# An antibody Fv against a YdaS family protein

The target was a YdaS family helix-turn-helix protein from Sutterella, possibly a single domain of it. Its site combined hydrophobic helical surfaces with polar loops.

Target sequence: MTATSTASTPQSERKVEELLGPDLALACVNGNASALARILGITPQAVWGWKKKGYVPAQSAKKIAEIFKVSREDLNPKVFG

Starting Fv: VH: QVQLQQSRAELARPGASVKMSCKASGYSSFYLLTQWVKQRPGQALEWIGYIVLSDGFSKNNQKFKDKATLTADKSSSTAYMQLSSLTSDDSAVYYCARNYNPGLYWGQGTTLTVSS VL: DIVLTQSPAILSVTPGDSVSLSCRASQSVREYLHWYQQRSHESPRLLITYANVLMSGIPSRFSGNGSGTDFTLNINSVETEDFGMYFCQQGKRDLYTFGGGTKLEIK

Backbone model:
């Protein structure tokens, strides 16, 4: 399919610096929730629950920030922002 | 900054085994998922598997379950891949890669040549 | 499990042309589709994550769109350094897979 053949195709461009919360956390593992869950010692269902809620729990945000060197403020702005 | 250094090129005979390494430097607290990827000349990338350095858990592509064994030495931040029962189809460049922030950092590759 | 099919296999263009590369997944990967560039004799480089999120330092002539099963990488006004291989990748089900690649070559 040549979906980009039209100039009118709507698209939302984002930059990696704009990623926050669960999207940032999952980007650290190329979207592999199971791998992230294993690194953190939690279930994949818990990780998908973050997506539904829209934030990474504070304890998980600290661990992800330490492991992947991303900002915990970006992972959980409510608690650390 | 993360730098991944892979072991030097290997020349092996059919039926032998080789063990490659992937060592991180410049970041001492990697408890990270390390991926391994195969690429034959002019061919696509083929995912082999990953290993988590902190606990040694590994997950392999089923295609490679009897070919590749992934291990790790956490104290040296080094991941290993052993390839067994080598054939000419195993001749390829093998890459390791590790996540660091939303980026993926690749080693320089290890070339394996299996010659009869 | 999830198969990624890239098309075309080879795309021959003149610098300055704009191109689109296709990646189709055998089942939905939602937005978790990533694009890599690999120049001759180099390691792959991540261009786009999450279908449309541009990585730091990647020129704005690269963009991506799509979700679910159909994804596109766009390159506006191809430059000489853009020739090489392009791969899509996903890891949704704890098994990372790559597409077969598209070779972008000079006409």
């Amino acid at each position: 399919m040549t979906a980009t053949s039209t100039a009118s195709t709507p698209q939302s461009e984002r930059k990696v610096e704009e990623l926050l919360g669960p999207d940032l956390a999952l980007a650290c593992v190329n979207g592999n929730a199971s791998a992230l869950a294993r690194i953190l010692g939690i279930t994949p269902q818990a990780v998908w629950g973050w997506k539904k809620k829209g934030y990474v729990p504070a304890q998980s945000a600290k661990k992800i920030a330490e492991i992947f060197k991303v900002s915990r403020e970006d992972l959980n702005p409510k608690v650390f922002g | 900054q993360v730098q991944l250094q892979q072991s030097r090129a290997e020349l092996a005979r059919p039926g032998a085994s080789v063990k490659m390494s992937c060592k991180a430097s410049g970041y001492s607290s990697f408890y990270l998922l390390t991926q391994w990827v195969k690429q034959r000349p002019g061919q696509a990338l083929e995912w082999i598997g990953y290993i988590v350095l902190s606990d040694g858990f590994s997950k392999n592509n089923q295609k490679f379950k009897d070919k590749a064994t992934l291990t790790a030495d956490k104290s040296s931040s080094t991941a290993y891949m052993q390839l067994s029962s080598l054939t000419s189809d195993d001749s390829a460049v093998y890459y390791c890669a590790r996540n660091y922030n939303p980026g993926l950092y690749w080693g320089q590759g290890t070339t394996l040549t299996v010659s009869s | 499990d999830i198969v990624l099919t890239q098309s075309p296999a080879i795309l021959s263009v003149t610098p300055g042309d704009s191109v689109s590369l296709s990646c189709r997944a055998s089942q939905s990967v939602r937005e978790y589709l990533h694009w890599y560039q690999q120049r001759s004799h180099e390691s792959p480089r991540l261009l786009i994550t999450y279908a449309n999120v541009l990585m730091s330092g990647i020129p704005s002539r690269f963009s991506g769109n799509g979700s679910g099963t159909d994804f596109t990488l766009n390159i506006n006004s191809v430059e000489t350094e853009d020739f090489g291989m392009y791969f899509c990748q996903q890891g949704k089900r704890d098994l990372y897979t790559f597409g077969g690649g598209t070779k972008l070559e000079i006409k």

Binder residues carry the prefix HC (heavy chain) or LC (light chain), and unprefixed residues belong to the target. Numbering is sequential along each chain. All structures and binding outcomes here were computed, and none came from an assay.

At the start, HC met R38, I39 and the I67–K69 stretch, LC lay across R14–A27, and both reached N30. Each mutant was built on the reference, the best design up to that point.

## The rim of the site

The mutant with HC Y27W, HC L32R, LC S56R and LC D94N showed greatly diminished predicted binding. It had no reliable pose to inspect. HC L32 had rested on I67 and F68, a greasy surface probably ill suited to arginine, while the other original residues had all supplied hydrogen bonds.

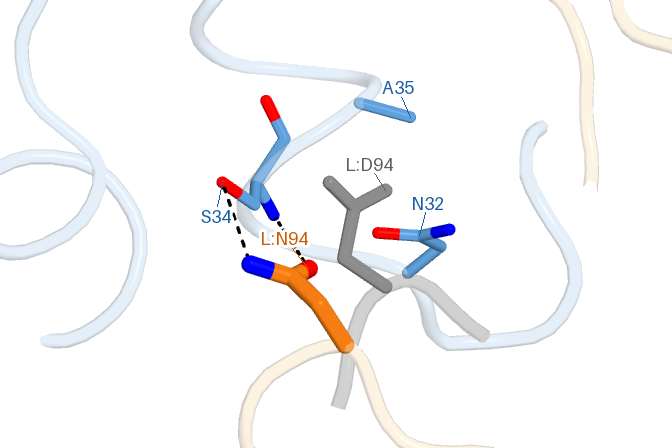
LC D94N is shown near N32, S34 and A35, with the old side chain gray, the new one orange and target residues blue. Here and below, any dashes link polar atoms that lie close in one sampled model; some don't hold up in repeat predictions, and the text doesn't count them.

With HC D55Y and LC Q89S, the Fv was predicted to bind far worse. It adopted a different pose: HC 55 left the vicinity of R38 for E18, L19 and D23, and LC 89 left N30 to hydrogen-bond with K69. These new contacts reflected a relocated binder.

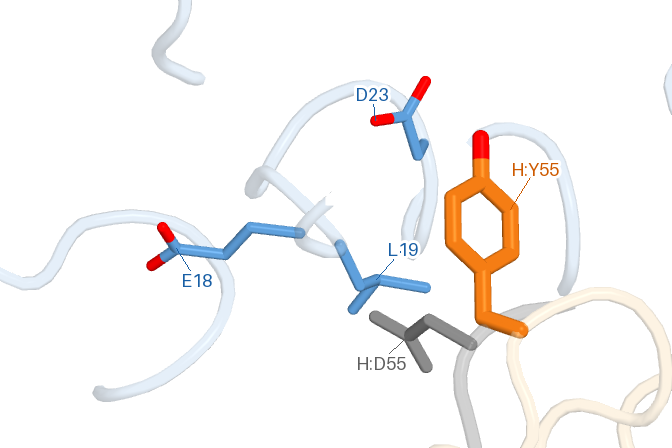
HC D55Y is shown with E18, L19 and D23, the old binder superimposed on the new pose.

The variant carrying HC Y27A, HC Y50K, HC D55N and LC Y50I was a much weaker predicted binder, with no dependable pose. LC Y50 had covered L19, D23, L26 and A27 and hydrogen-bonded to the target backbone. Isoleucine lacked both its ring and its hydroxyl, one plausible cost among several.

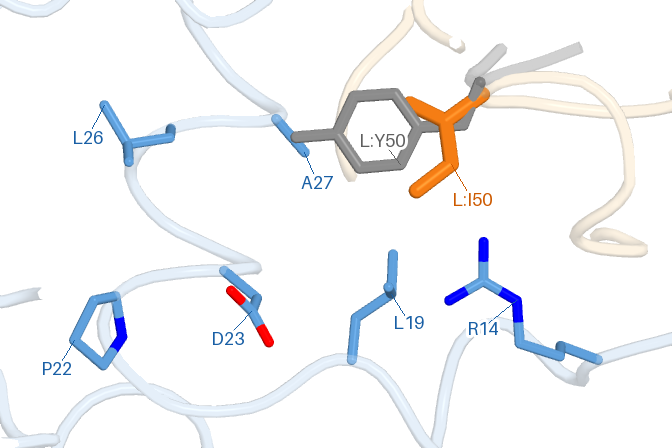
LC Y50I is shown with L19, D23, L26 and A27.

Swapping in HC L32G, HC Q35Y, HC F57D and HC Y100Q left a far weaker binder in the prediction. HC D57 gained a salt bridge with R38, and HC Y35 a hydrogen bond to the V29 backbone. However, HC 32 lost most of its packing on I67 and F68, and HC 100 let go of K69, losses that may have outweighed the polar gains.

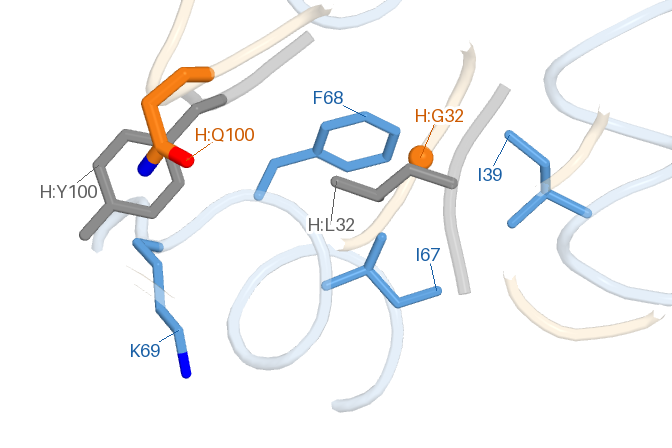
HC L32G and HC Y100Q are shown with I39, I67, F68 and K69.

For LC M55F with LC G91D, predicted binding fell sharply, and no trustworthy pose emerged. LC M55 had packed on V16, and LC G91 had skimmed the N30–N32 loop, where a charged side chain may have lacked room.

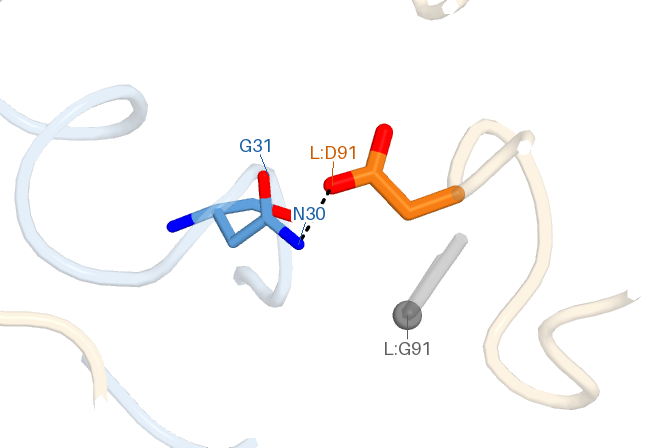
LC G91D is shown beside N30 and G31.

## The helical faces and the heavy-chain loops

With HC V52I and HC P102I, the Fv was predicted to bind better, and this mutant became the reference. HC V52 had only grazed I39, whereas isoleucine, one carbon larger, packed on both R38 and I39. HC I102 kept proline's contacts with V16, L24 and A27, and neighbouring HC N101 gained a hydrogen bond to the K69 backbone. Fuller nonpolar packing was a plausible explanation, though neither mutation was tested alone.

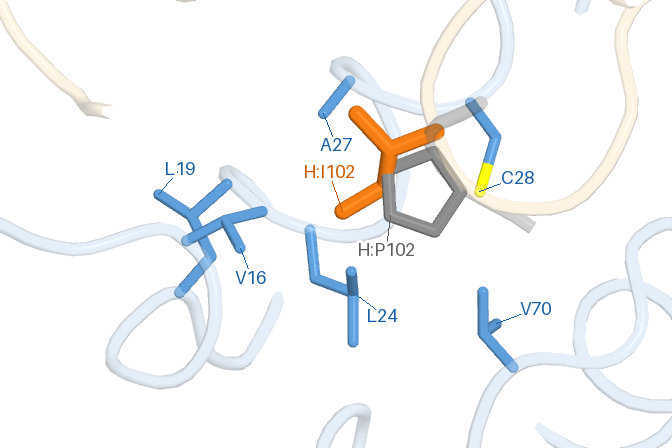
HC P102I is shown with V16, L24 and A27.

The variant with HC F57Y, HC N101G, LC E31K and LC M55Y was a stronger predicted binder than the reference and replaced it. HC Y57 still packed on R38, and HC G101 kept the backbone hydrogen bond with F68 but lost the one to K69. LC 31 shed both a salt bridge with K51 and a likely repulsion from D23, while LC 55 left V16. In the shifted pose, LC Y32 and LC Y50 hydrogen-bonded to D23, which may have contributed to the gain.

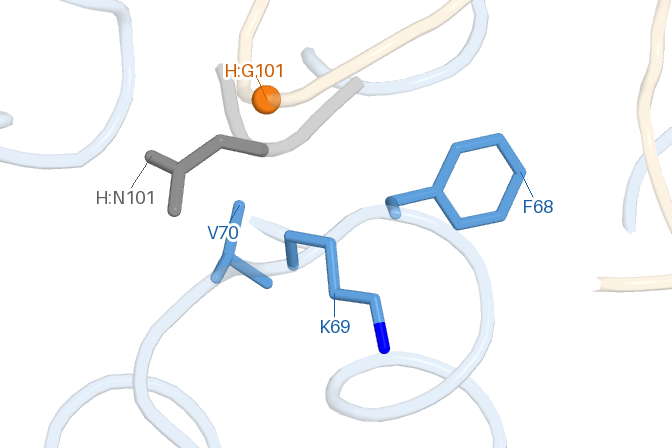
HC N101G is shown beside F68, K69 and V70.

Introducing HC L33S, LC Y55M, LC S56D and LC Q89N gave a much weaker predicted binder. None of the new residues held a steady contact. HC 33 lost I39, LC 89 lost its backbone hydrogen bond to N30, and HC I52 and HC Y57 slipped off R38. Serine was probably too small and polar to cover I39.

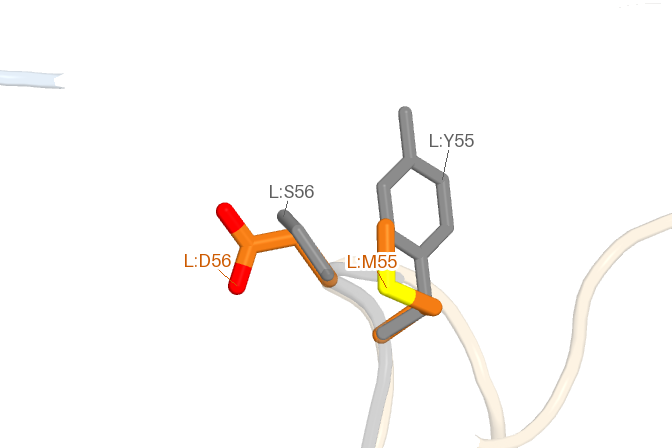
LC S56D and LC Y55M are shown with the old binder superimposed on the new pose and no target residue near enough to draw.

In the mutant with HC I52Y, HC Y100F, LC S56Y and LC D94S, predicted binding was severely reduced, and the pose was unresolved. Tyrosine may have been too bulky where HC I52 met R38 and I39, and serine may not have replaced LC D94 against N32 and S34.

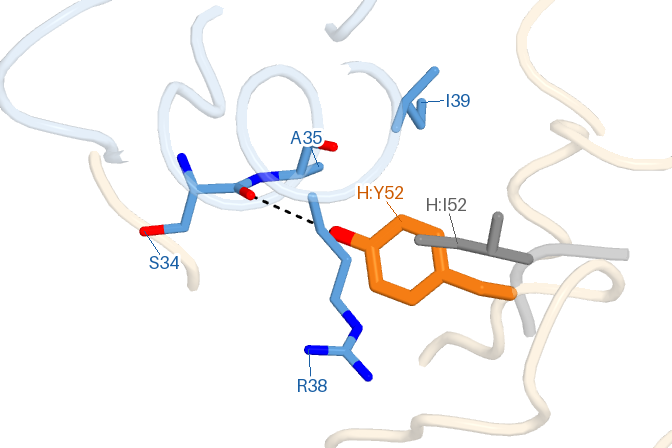
HC I52Y is shown with S34, A35, R38 and I39.

## The V29–N32 loop and its surroundings

With LC V29I and LC Y96Q, the Fv was predicted to bind worse. LC 29 had no steady contact before or after. LC Y96 had packed on V29 and N32 and hydrogen-bonded to the V29 backbone, and glutamine did neither. LC Q89 and LC G91 also lost their hydrogen bonds to N30, suggesting that the ring helped seat this loop.

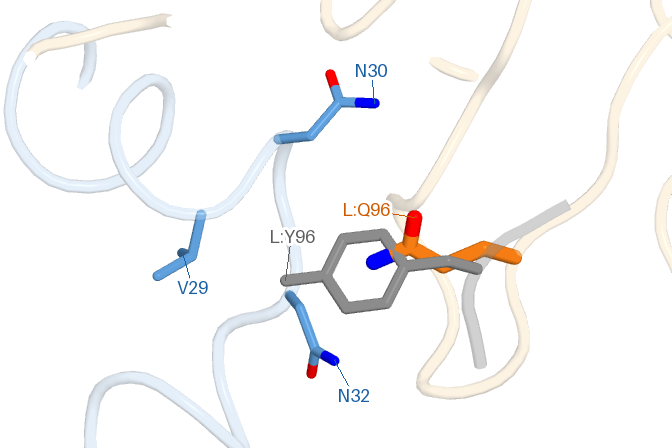
LC Y96Q is shown with V29, N30 and N32.

The variant combining HC Y31A, HC Y100S, LC G91S and LC Y96E was a far weaker predicted binder. The smaller HC side chains lost I67 and K69, and LC E96 only brushed N32. LC S91 hydrogen-bonded to the N30 backbone, but this apparently could not offset the removal of three aromatic rings.

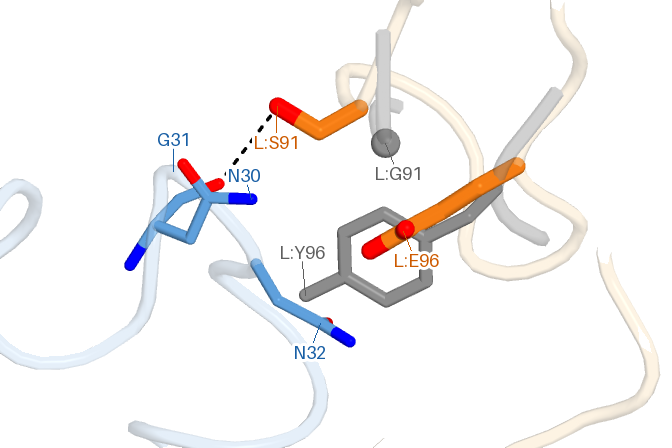
LC G91S and LC Y96E are shown with N30, G31 and N32, the old binder superimposed on the new pose.

Swapping in HC Y100D and LC G91S produced a much weaker binder in the model. Despite its complementary charge, aspartate scarcely reached K69, on which tyrosine had packed. LC S91 lost glycine's backbone hydrogen bond with N30, and the pose shifted.

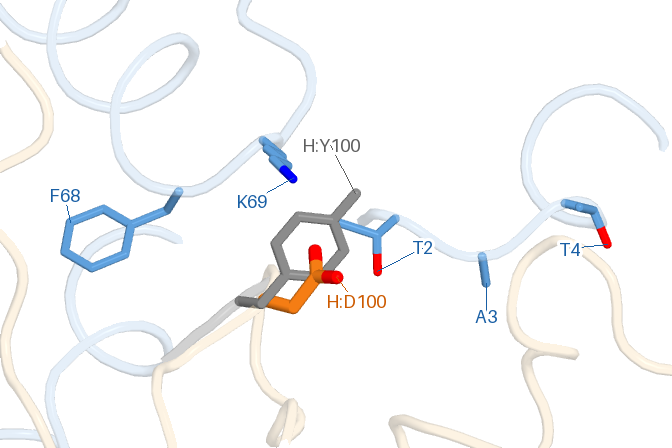
HC Y100D is shown with F68 and K69.

For HC I102M, LC Y50G, LC L54H and LC G91V together, predicted binding dropped steeply. Methionine turned faint contacts into packing on L19 and L24, and LC 54 stayed out of contact. However, LC G50 abandoned L19 and D23, and LC V91 traded the N30 hydrogen bond for packing on G31. The added hydrophobic contacts seemingly did not compensate.

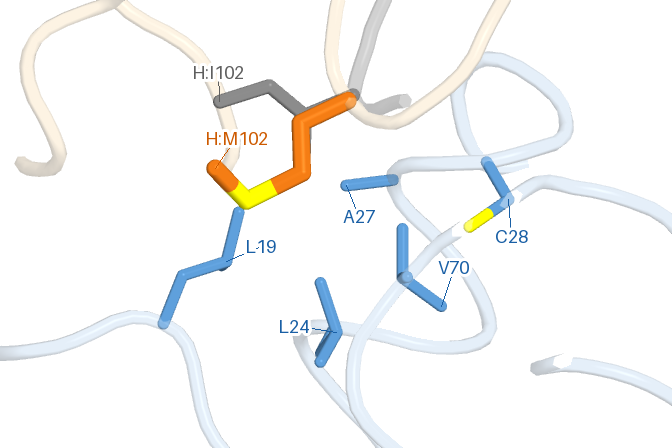
HC I102M is shown with L19, L24, A27 and C28.

With HC Y31A and LC Y96Q, the Fv was predicted to bind far worse. Alanine only grazed I67, and glutamine again lost the hold on V29. The drop exceeded that seen when LC Y96Q accompanied LC V29I, so the partner mutation apparently mattered too.

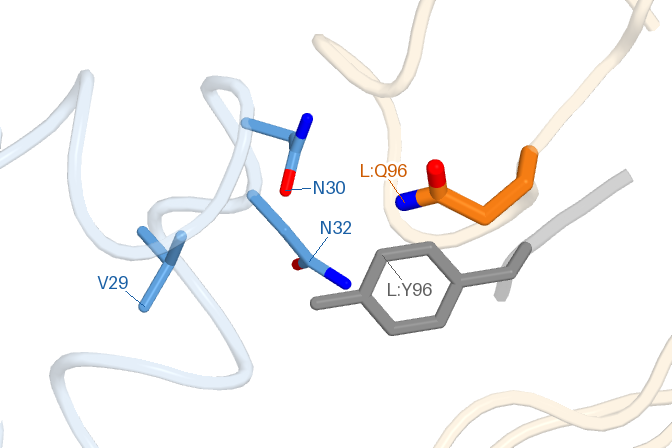
LC Y96Q is shown beside V29, N30 and N32.

The LC G91S and LC Y96Q variant was a much weaker predicted binder than the reference. Serine bonded to the G31 backbone in place of N30, and glutamine hardly met N32. HC contacts with I39, F68 and K69 vanished too, suggesting that changes at this loop could unseat the other chain.

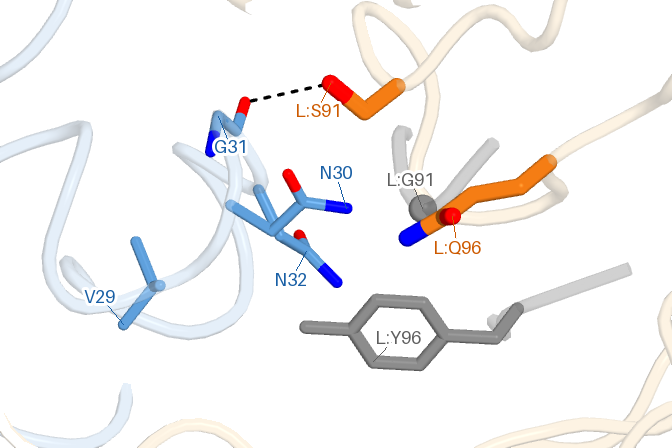
LC G91S and LC Y96Q are shown with V29, N30, G31 and N32.

## The flanks around D23 and K69

Introducing HC L33Y, HC Y100R, LC Y50M and LC V53F gave a weaker predicted binder. Packing broadened: HC Y33 added A35, and LC F53 spread over R14–V16, E18 and L19. Yet LC M50 could not keep tyrosine's hydrogen bond to D23, LC Y32 lost its own, and HC R100 packed on the like-charged K69. These polar costs may have outweighed the extra packing.

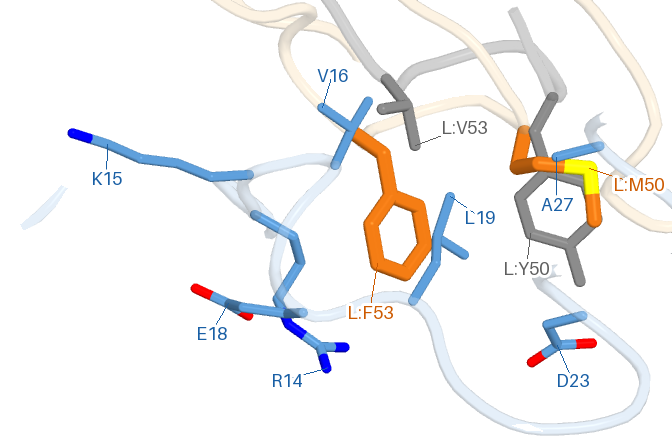
LC V53F and LC Y50M are shown with R14, V16, L19, D23 and A27.

In the mutant with HC S29D, HC Y31P, HC Y100F and LC S56A, predicted binding was roughly preserved, and the reference stayed. HC F100 still packed on K69, suggesting that the ring mattered more than the hydroxyl. HC 29 and HC 31 lost contact with I67, so that contact seemed dispensable here, and LC 56 remained away from the target.

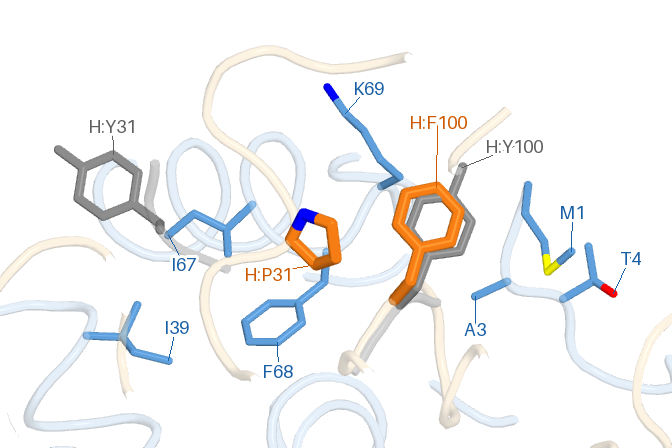
HC Y100F and HC Y31P are shown with I39, I67, F68 and K69.

## The whole interface

The best design carried HC V52I, HC F57Y, HC N101G, HC P102I, LC E31K and LC M55Y. It was predicted to bind far better than the starting Fv, with a confidently modelled interface.

Final Fv: VH: QVQLQQSRAELARPGASVKMSCKASGYSSFYLLTQWVKQRPGQALEWIGYIILSDGYSKNNQKFKDKATLTADKSSSTAYMQLSSLTSDDSAVYYCARNYGIGLYWGQGTTLTVSS VL: DIVLTQSPAILSVTPGDSVSLSCRASQSVRKYLHWYQQRSHESPRLLITYANVLYSGIPSRFSGNGSGTDFTLNINSVETEDFGMYFCQQGKRDLYTFGGGTKLEIK

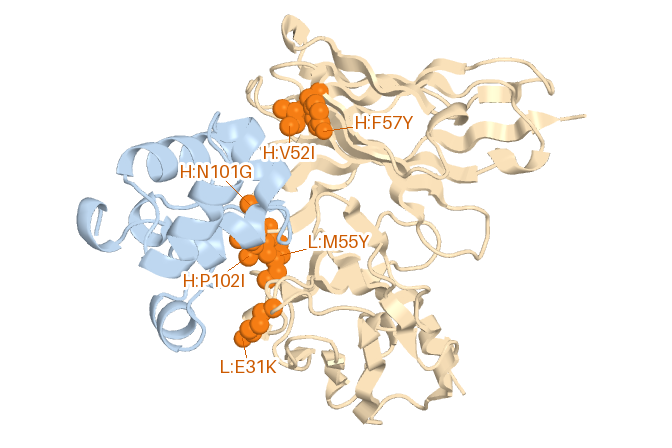
The final complex is shown with the target pale blue, the binder pale orange and the side chains changed from the start as orange spheres.

The predictions favored a close fit around the V29–N32 loop, with glycine at LC 91, tyrosine at LC 96, and hydrogen bonds from LC H34, LC Q89 and LC D94. At D23 they favored the hydrogen-bonding tyrosines LC Y32 and LC Y50. On the heavy-chain side, they favored medium aliphatic residues at HC 33 and HC 52 against I39, HC Y57 and the acidic HC D55 at R38, an aromatic ring at HC 100 against K69, and a backbone hydrogen bond from HC 101 to F68.

Since mutations always came in groups, these preferences remained inferences. The predictions argued against adding a side chain at LC 91, replacing the rings at LC 50, LC 96 or HC 100 with nonaromatic residues, and gaining packing or a salt bridge at the expense of established contacts.